# Minibinder variants against a Sulfolobaceae nucleotidyltransferase domain protein

The target was the polymerase beta nucleotidyltransferase domain-containing protein from Sulfolobaceae.

Target sequence: MSVTHDIPFEEREKILEEVKRLFFEKKDILLATVYGGFIQSKVFRDIDIGIYTGYKVSWRDSWLYADNLNDEIEKLTGIRGDVRFIEYAPVKFKIIMLRGKLLFEKEWGLRAILYASYLEDYMDIETITLLRNY

Starting binder: HPELDRKKKKVDKATAAVNETMEEIEAAYGDYKLKRKLIKKLRRAAKVLKKRLNEVDILEAAMQ

Co-folded model of the target and the binder:
């Protein structure tokens, strides 16, 4: 069942402060962003959140970790969460998540440094792709 | 605390520089030479932000 929400942006900020506090207390989460419809659209279905753990949560554990966070968001807010790991996403999607609204970073400048590194990776991949096609 | 206020204003400037540089990178769509130059600028801005925040942390600790 998909449920759509139409909540004023002022109330959305209050919801994000609750989510920020919840996620900040998780020792392994170094950085979190919100992106997608929750911050851009009048109506939305879920809260899209990117997290970065510095690989402290393994790829194998990442699905369950994210699923548990989705449940916690829903209990806290009444809105379905959609948590994704930045470190395990395709590089183009890493960039989208890192451009989002910053909830917090536990290491100052971490979002900017990750964005710079992943953008270079993306541009290098695109350069290689162009060379192969010529 | 005027000294703390001055350092917090430097944090605000460094934060703005990071955000503005990220916006400049997005506006440079398709211009990889410019984007690579701006990525270097972004890394420098991030180092400055880290420095300014550390200075605030040190000053606040000294005032406790």
């Amino acid at each position: 069942m998909s449920v759509t929400h139409d909540i004023p942006f002022e109330e959305r900020e209050k919801i994000l402060e609750e989510v920020k506090r919840l996620f900040f207390e998780k020792k392994d989460i170094l950085l979190a962003t919100v992106y997608g419809g929750f911050i851009q659209s009048k109506v939305f279905r879920d809260i899209d959140i990117g997290i970065y753990t510095g690989y402290k949560v393994s790829w194998r554990d990442s699905w369950l970790y994210a699923d548990n966070l989705n449940d916690e968001i829903e209990k806290l807010t009444g809105i379905r969460g959609d948590v994704r790991f930045i470190e395990y996403a395709p590089v183009k999607f890493k960039i989208i998540m890192l451009r989002g609204k910053l909830l917090f970073e536990k290491e100052w400048g971490l979002r900017a440094i990750l964005y710079a590194s992943y953008l270079e990776d993306y541009m290098d991949i695109e350069t290689i792709t162009l060379l192969r096609n010529y | 605390h005027p000294e703390l206020d001055r350092k917090k204003k430097k944090v605000d400037k460094a934060t703005a520089a990071v955000n503005e540089t990220m916006e400049e990178i997005e506006a440079a769509y398709g211009d990889y030479k410019l984007k690579r130059k701006l990525i270097k600028k972004l890394r420098r801005a991030a180092k400055v932000l880290k420095k300014r925040l550390n200075e605030v942390d040190i000053l606040e600790a000294a005032m406790q």

All structures and outcomes here were computed, so better and worse refer to predictions and never to measured affinity.

## Met22 to Phe and Lys50 to Tyr

In the starting binder, which served as the first lead, Met22 on helix 1 lay against the target's Arg111 and Tyr115, and Lys50 on helix 2 against its Trp108. With both made aromatic, the variant was predicted to bind far worse and was dropped. It could not be placed reliably on the target. Either ring may have been too bulky for its site.

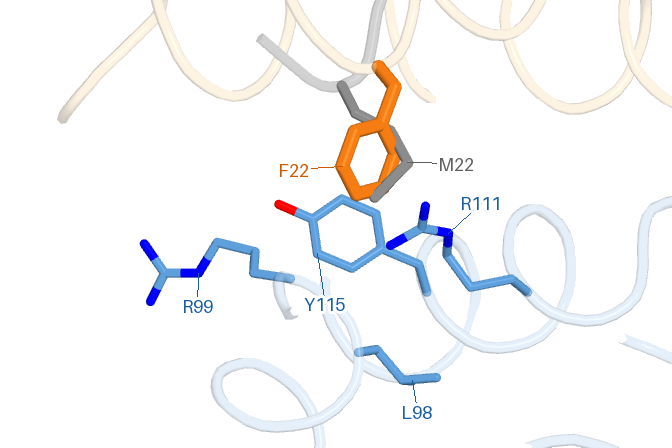
Binder Met22 (gray) to Phe (orange), with the target's Leu98, Arg99, Arg111 and Tyr115 in blue. Here and below, any dashes link polar atoms that lie close in one sampled model; a bond that most other predictions lack is treated as absent in the text.

## Val18 to Ile and Glu26 to Ala

On binder helix 1, Val18 grazed target Ala112, while Glu26 formed a salt bridge with target Arg99 and a hydrogen bond to target Tyr115. The edits were computed to be about neutral and were not kept. Ile18 made fuller contact with Ala112, and Ala26 hardly reached Arg99. Either the glutamate's bonds were worth little, or the added packing offset their loss.

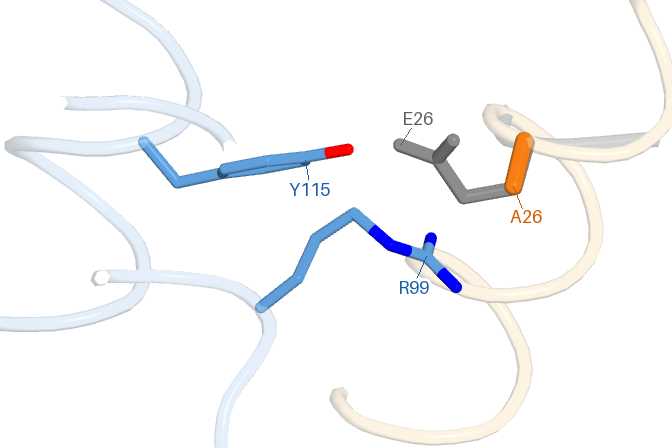
Binder Glu26 to Ala, beside target Arg99 and Tyr115.

## Glu26 to Leu and Arg43 to Lys

Binder Glu26 paired with target Arg99. Arg43, on helix 2, touched the target's Ala116, hydrogen-bonded to its Ser117 and formed a salt bridge with its Glu120. Predicted binding was far worse, and the current lead stood. No dependable binding mode emerged. Lysine keeps the charge but lacks arginine's reach and forked tip, which may have mattered, though the leucine could also have been responsible.

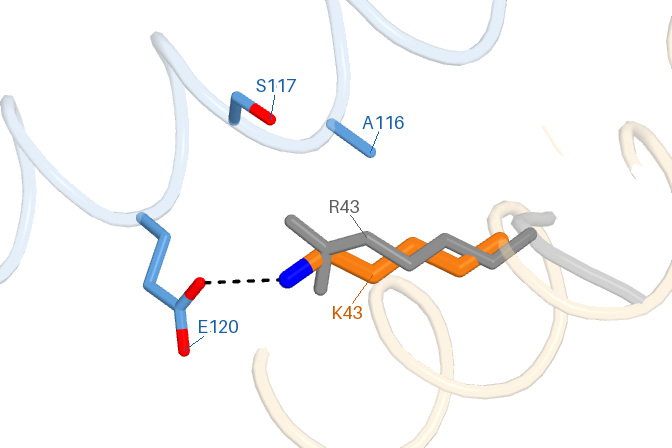
Binder Arg43 to Lys, with target Ala116, Ser117 and Glu120.

## Arg43 to Thr and Lys50 to Val

Short, branched residues replaced two long ones on binder helix 2: Arg43, the partner of target Glu120, and Lys50, which rested on target Trp108. This was computed to be strongly unfavorable and was discarded. The complex was too uncertain to read, but threonine would hardly reach Glu120, and both new residues tend to suit helices poorly.

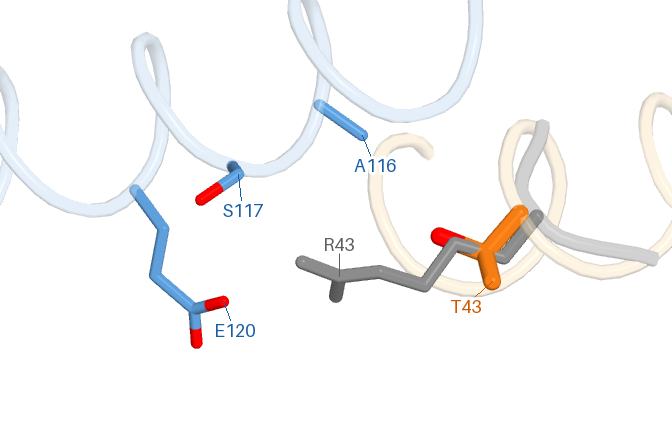
Binder Arg43 to Thr, near target Ala116, Ser117 and Glu120.

## Tyr29 to Gly and Lys50 to Asn

Tyr29 sat in the binder's connecting loop without lasting target contact, and Lys50 leaned on Trp108 in a target loop. The variant was predicted to bind better and became the current lead. Asn50 still touched Trp108 and added a hydrogen bond to its backbone, and binder Asp57 gained one to the same residue. Gly29 stayed clear of the target but may have eased the turn between the helices, so neither edit could be credited alone.

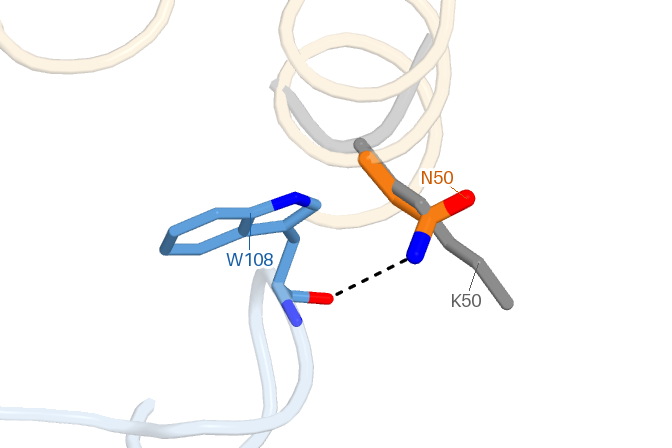
Binder Lys50 to Asn, next to target Trp108.

## Ala46 to Gln and Asn54 to Tyr

On binder helix 2, Ala46 contacted target Ile113, and Asn54 only brushed target Trp108. The pair was computed to be favorable, and both edits were carried forward. Gln46 lay across the target's Gly109 and Ala112, while Tyr54 met Trp108, as did binder Asp57. This wider coverage presumably outweighed the losses: Asn50's hydrogen bond, and Arg43's contacts with target Ala116 and Ser117.

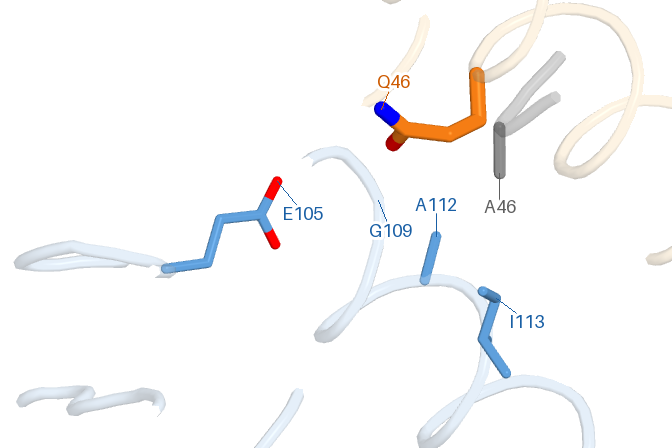
Binder Ala46 to Gln, among target Glu105, Gly109, Ala112 and Ile113.

## Lys35 to Ser and Arg43 to Glu

In helix 2 of the current lead, Lys35 lay along target Met123, and Arg43 retained its salt bridge to target Glu120. The variant was predicted to bind much worse and was set aside. Ser35 still reached Met123, but Glu43 put a negative charge beside Glu120. The binder shifted, and its Tyr32 lost a hydrogen bond to target Glu126. Trading attraction for repulsion was a likely cause.

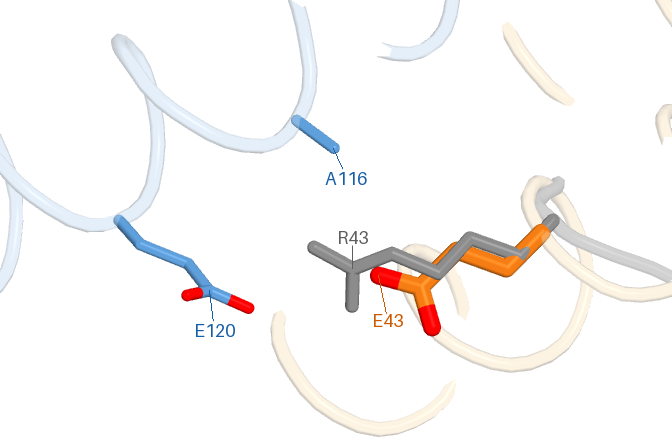
Binder Arg43 to Glu, with target Ala116 and Glu120.

## Arg43 to Ser and Leu53 to Glu

Binder Arg43 paired with target Glu120, and Leu53, farther along helix 2, sat against target Trp108. These edits were computed to be unfavorable and were not retained. Ser43 made no lasting contact, although binder Arg36 picked up a salt bridge to Glu120, and Glu53 remained against Trp108. The substitute bridge may have been a poorer one, or a carboxylate may have been costly beside the indole ring.

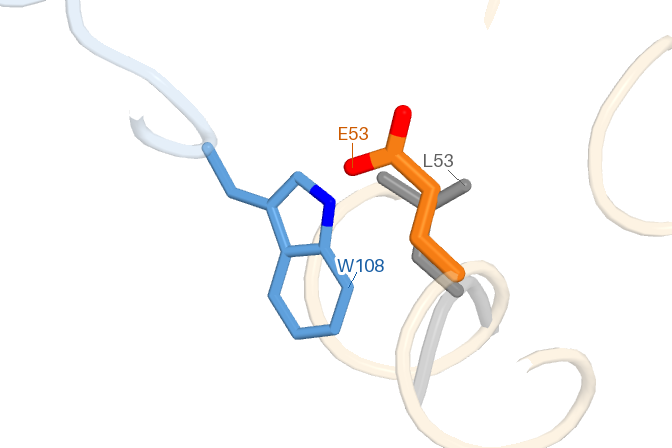
Binder Leu53 to Glu, beside target Trp108.

## Tyr32 to Asn and Leu53 to Val

Tyr32, early in binder helix 2, covered target Met123 and hydrogen-bonded to target Glu126, while Leu53 contacted target Trp108. Shortening both made predicted binding far worse, leaving the current lead in place. Asn32 kept Met123 but lost Glu126. Val53 stayed on Trp108, joined by binder Val11, but central contacts lapsed, including binder Ile39 with target Ala116 and binder Leu42 with target Tyr115. The tyrosine may have helped seat the whole helix.

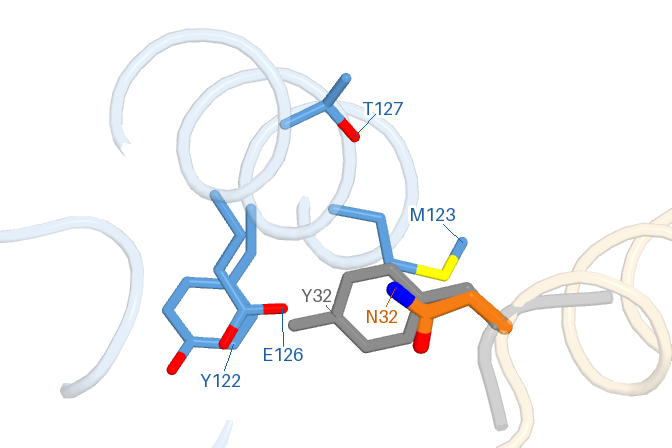
Binder Tyr32 to Asn, with target Tyr122, Met123, Glu126 and Thr127.

## Glu26 to Arg

This single edit reversed the charge of binder Glu26, the salt-bridge partner of target Arg99. It was computed to be highly unfavorable and was dropped. No trustworthy complex was obtained. Since the variant with alanine here had been tolerated, a large positive side chain facing Arg99 was a likelier cause than the missing bridge alone.

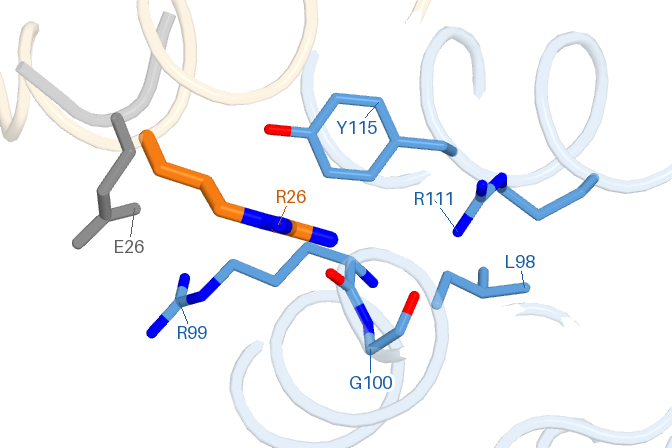
Binder Glu26 to Arg, overlaid on the earlier design's pose, near target Arg99, Arg111 and Tyr115.

## Leu53 to Gly

Binder Leu53 rested on target Trp108, and this edit removed its side chain entirely. The variant was predicted to bind better and took over as the current lead. The backbone of Gly53 hydrogen-bonded to Trp108. The binder's Val11, Arg43 and Gln46 gained contacts with the target's Trp108, Ala116 and Ile113 respectively, while Asn50 and Tyr54 stopped pressing against the tryptophan. Glycine usually destabilizes a helix, but here it probably made room for the ring to approach the backbone.

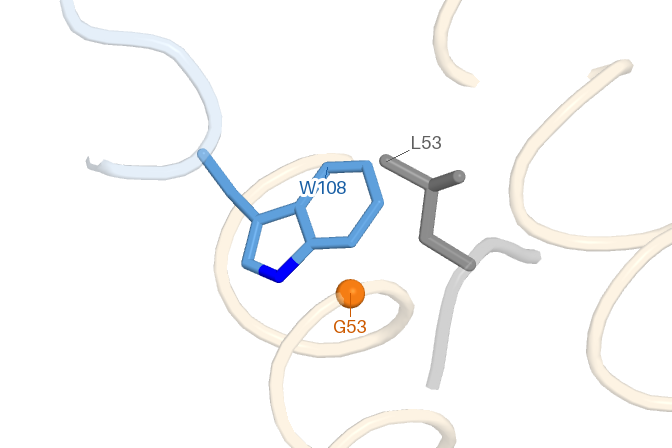
Binder Leu53 to Gly, next to target Trp108.

## Met22 to Leu and Tyr54 to Asn

Binder Met22 contacted target Arg111 and Tyr115, whereas binder Tyr54 now only skimmed target Trp108. Predicted binding was essentially unchanged, and the current lead was retained. Leu22 held the same partners, and Asn54 was equally marginal, with some gains and losses among neighboring contacts. Leucine seemed an adequate stand-in for methionine, and the tyrosine appeared to add little in this setting.

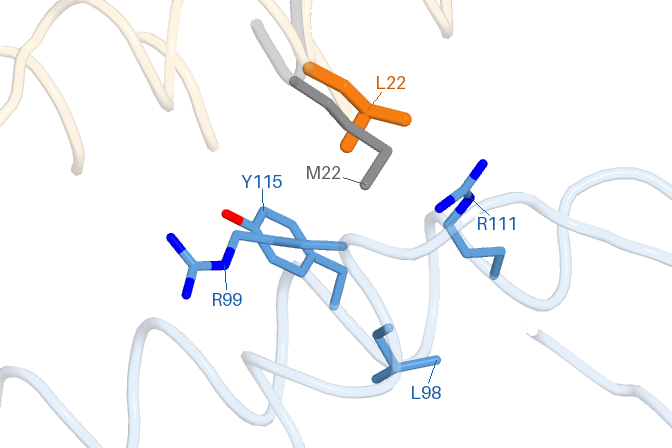
Binder Met22 to Leu, among target Leu98, Arg99, Arg111 and Tyr115.

## Ile39 to Arg and Asp57 to Trp

On binder helix 2, Ile39 nestled among the target's Ala116, Leu119 and Glu120, and Asp57 touched and hydrogen-bonded to target Trp108. The variant was predicted to bind far worse and was abandoned. Its placement was too uncertain to show contacts. Arginine may have forced a charge into a largely nonpolar site, or the new tryptophan may have crowded the target's own.

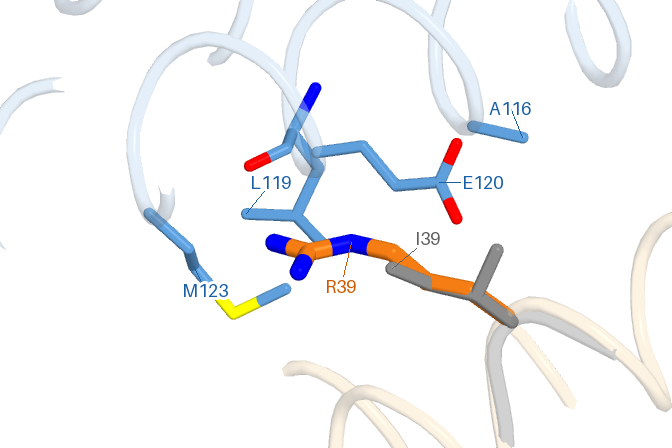
Binder Ile39 to Arg, overlaid on the earlier design's pose, with target Ala116, Leu119, Glu120 and Met123.

## Asn50 to Lys

Binder Asn50 hydrogen-bonded to the backbone of target Trp108. Restoring the original lysine was computed to be roughly neutral, and asparagine stayed in the current lead. Lys50 lost the bond and scarcely reached Trp108. The bond therefore looked dispensable, perhaps because binder Gly53 and Asp57 already held the tryptophan.

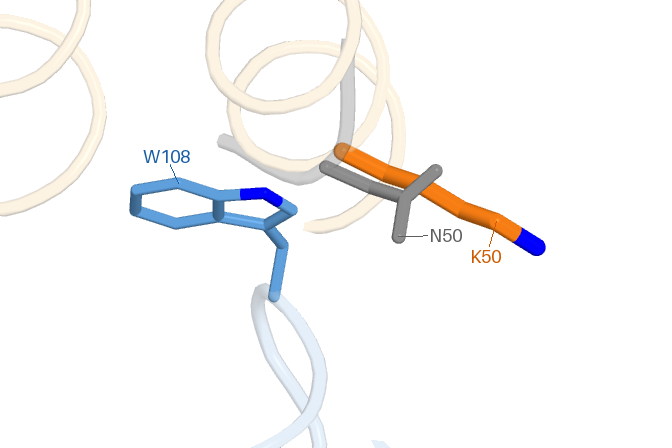
Binder Asn50 to Lys, beside target Trp108.

## Asp57 to Glu

Binder Asp57, which lay against target Trp108 and hydrogen-bonded to it, was lengthened by one carbon. The variant was predicted to bind about as well as the current lead and was not adopted. Glu57 preserved both interactions, and binder Leu49 also came to touch Trp108. The site apparently accommodated either acid.

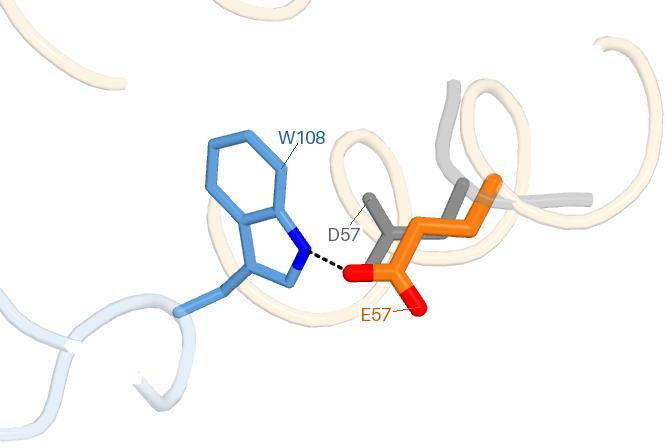
Binder Asp57 to Glu, with target Trp108.

## Leu49 to Lys

Leu49, on binder helix 2, sat against Gly109 in the target's loop. Lysine here was computed to be strongly unfavorable and was not kept. It lost that contact and made only glancing ones with target Leu102 and Trp108, although binder Asn50 regained packing with Trp108. A nonpolar side chain probably suited the surface at Gly109, where a charge would be hard to satisfy.

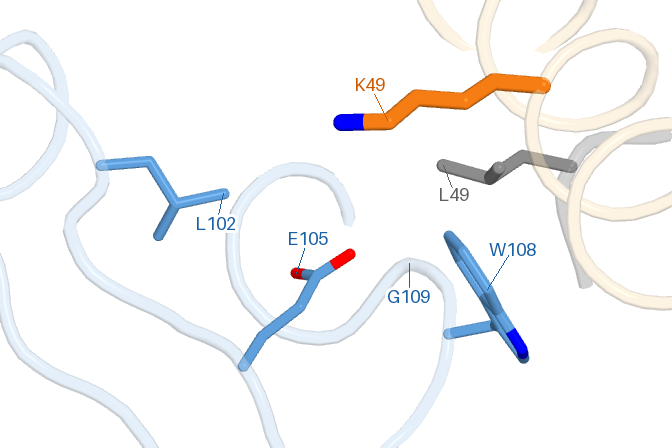
Binder Leu49 to Lys, near target Leu102, Glu105, Trp108 and Gly109.

## The combined edits

The best design overall carried Tyr29 to Gly, Ala46 to Gln, Lys50 to Asn, Leu53 to Gly and Asn54 to Tyr. It was predicted to bind far better than the start, with a confidently modelled interface.

Final binder: HPELDRKKKKVDKATAAVNETMEEIEAAGGDYKLKRKLIKKLRRAQKVLNKRGYEVDILEAAMQ

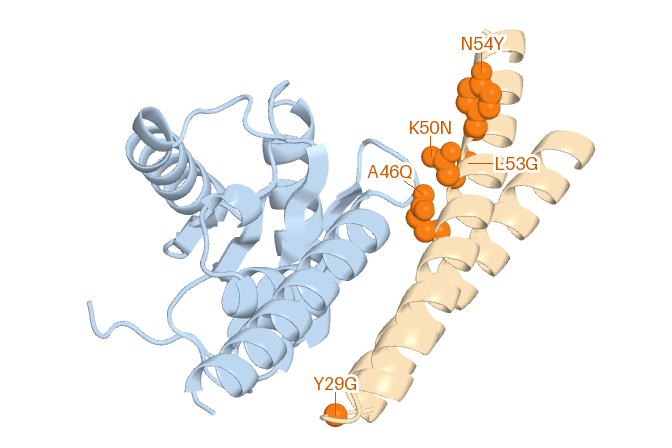
The whole final complex, with the target pale blue, the binder pale orange and side chains that differ from the start as orange spheres.

## What the predictions favored

The predictions favored nonpolar binder side chains along the target's surface from Gly109 to Leu119: Met or Leu at 22, with Ile25, Ile39, Leu42 and Leu49. At one end, the best design set Tyr32 against target Met123 and Glu126, and paired Arg36 and Arg43 with target Asp124 and Glu120. Every variant lacking Arg43 was predicted to bind worse, though each carried a second edit. The roles of Ile25, Arg36 and Leu42 rested on contacts alone.

At the other end, the predictions favored room and hydrogen-bond partners for target Trp108, with glycine at binder position 53, Asp or Glu at 57, and Gln46 covering the adjacent surface. In that setting, Asn50 and Tyr54 appeared replaceable.

The clearest things to avoid were arginine at binder position 26, opposite target Arg99, and lysine at 49. Paired edits also argued, less directly, against an acid at 43, arginine at 39, a short side chain at 32, and large rings at 22, 50 or 57.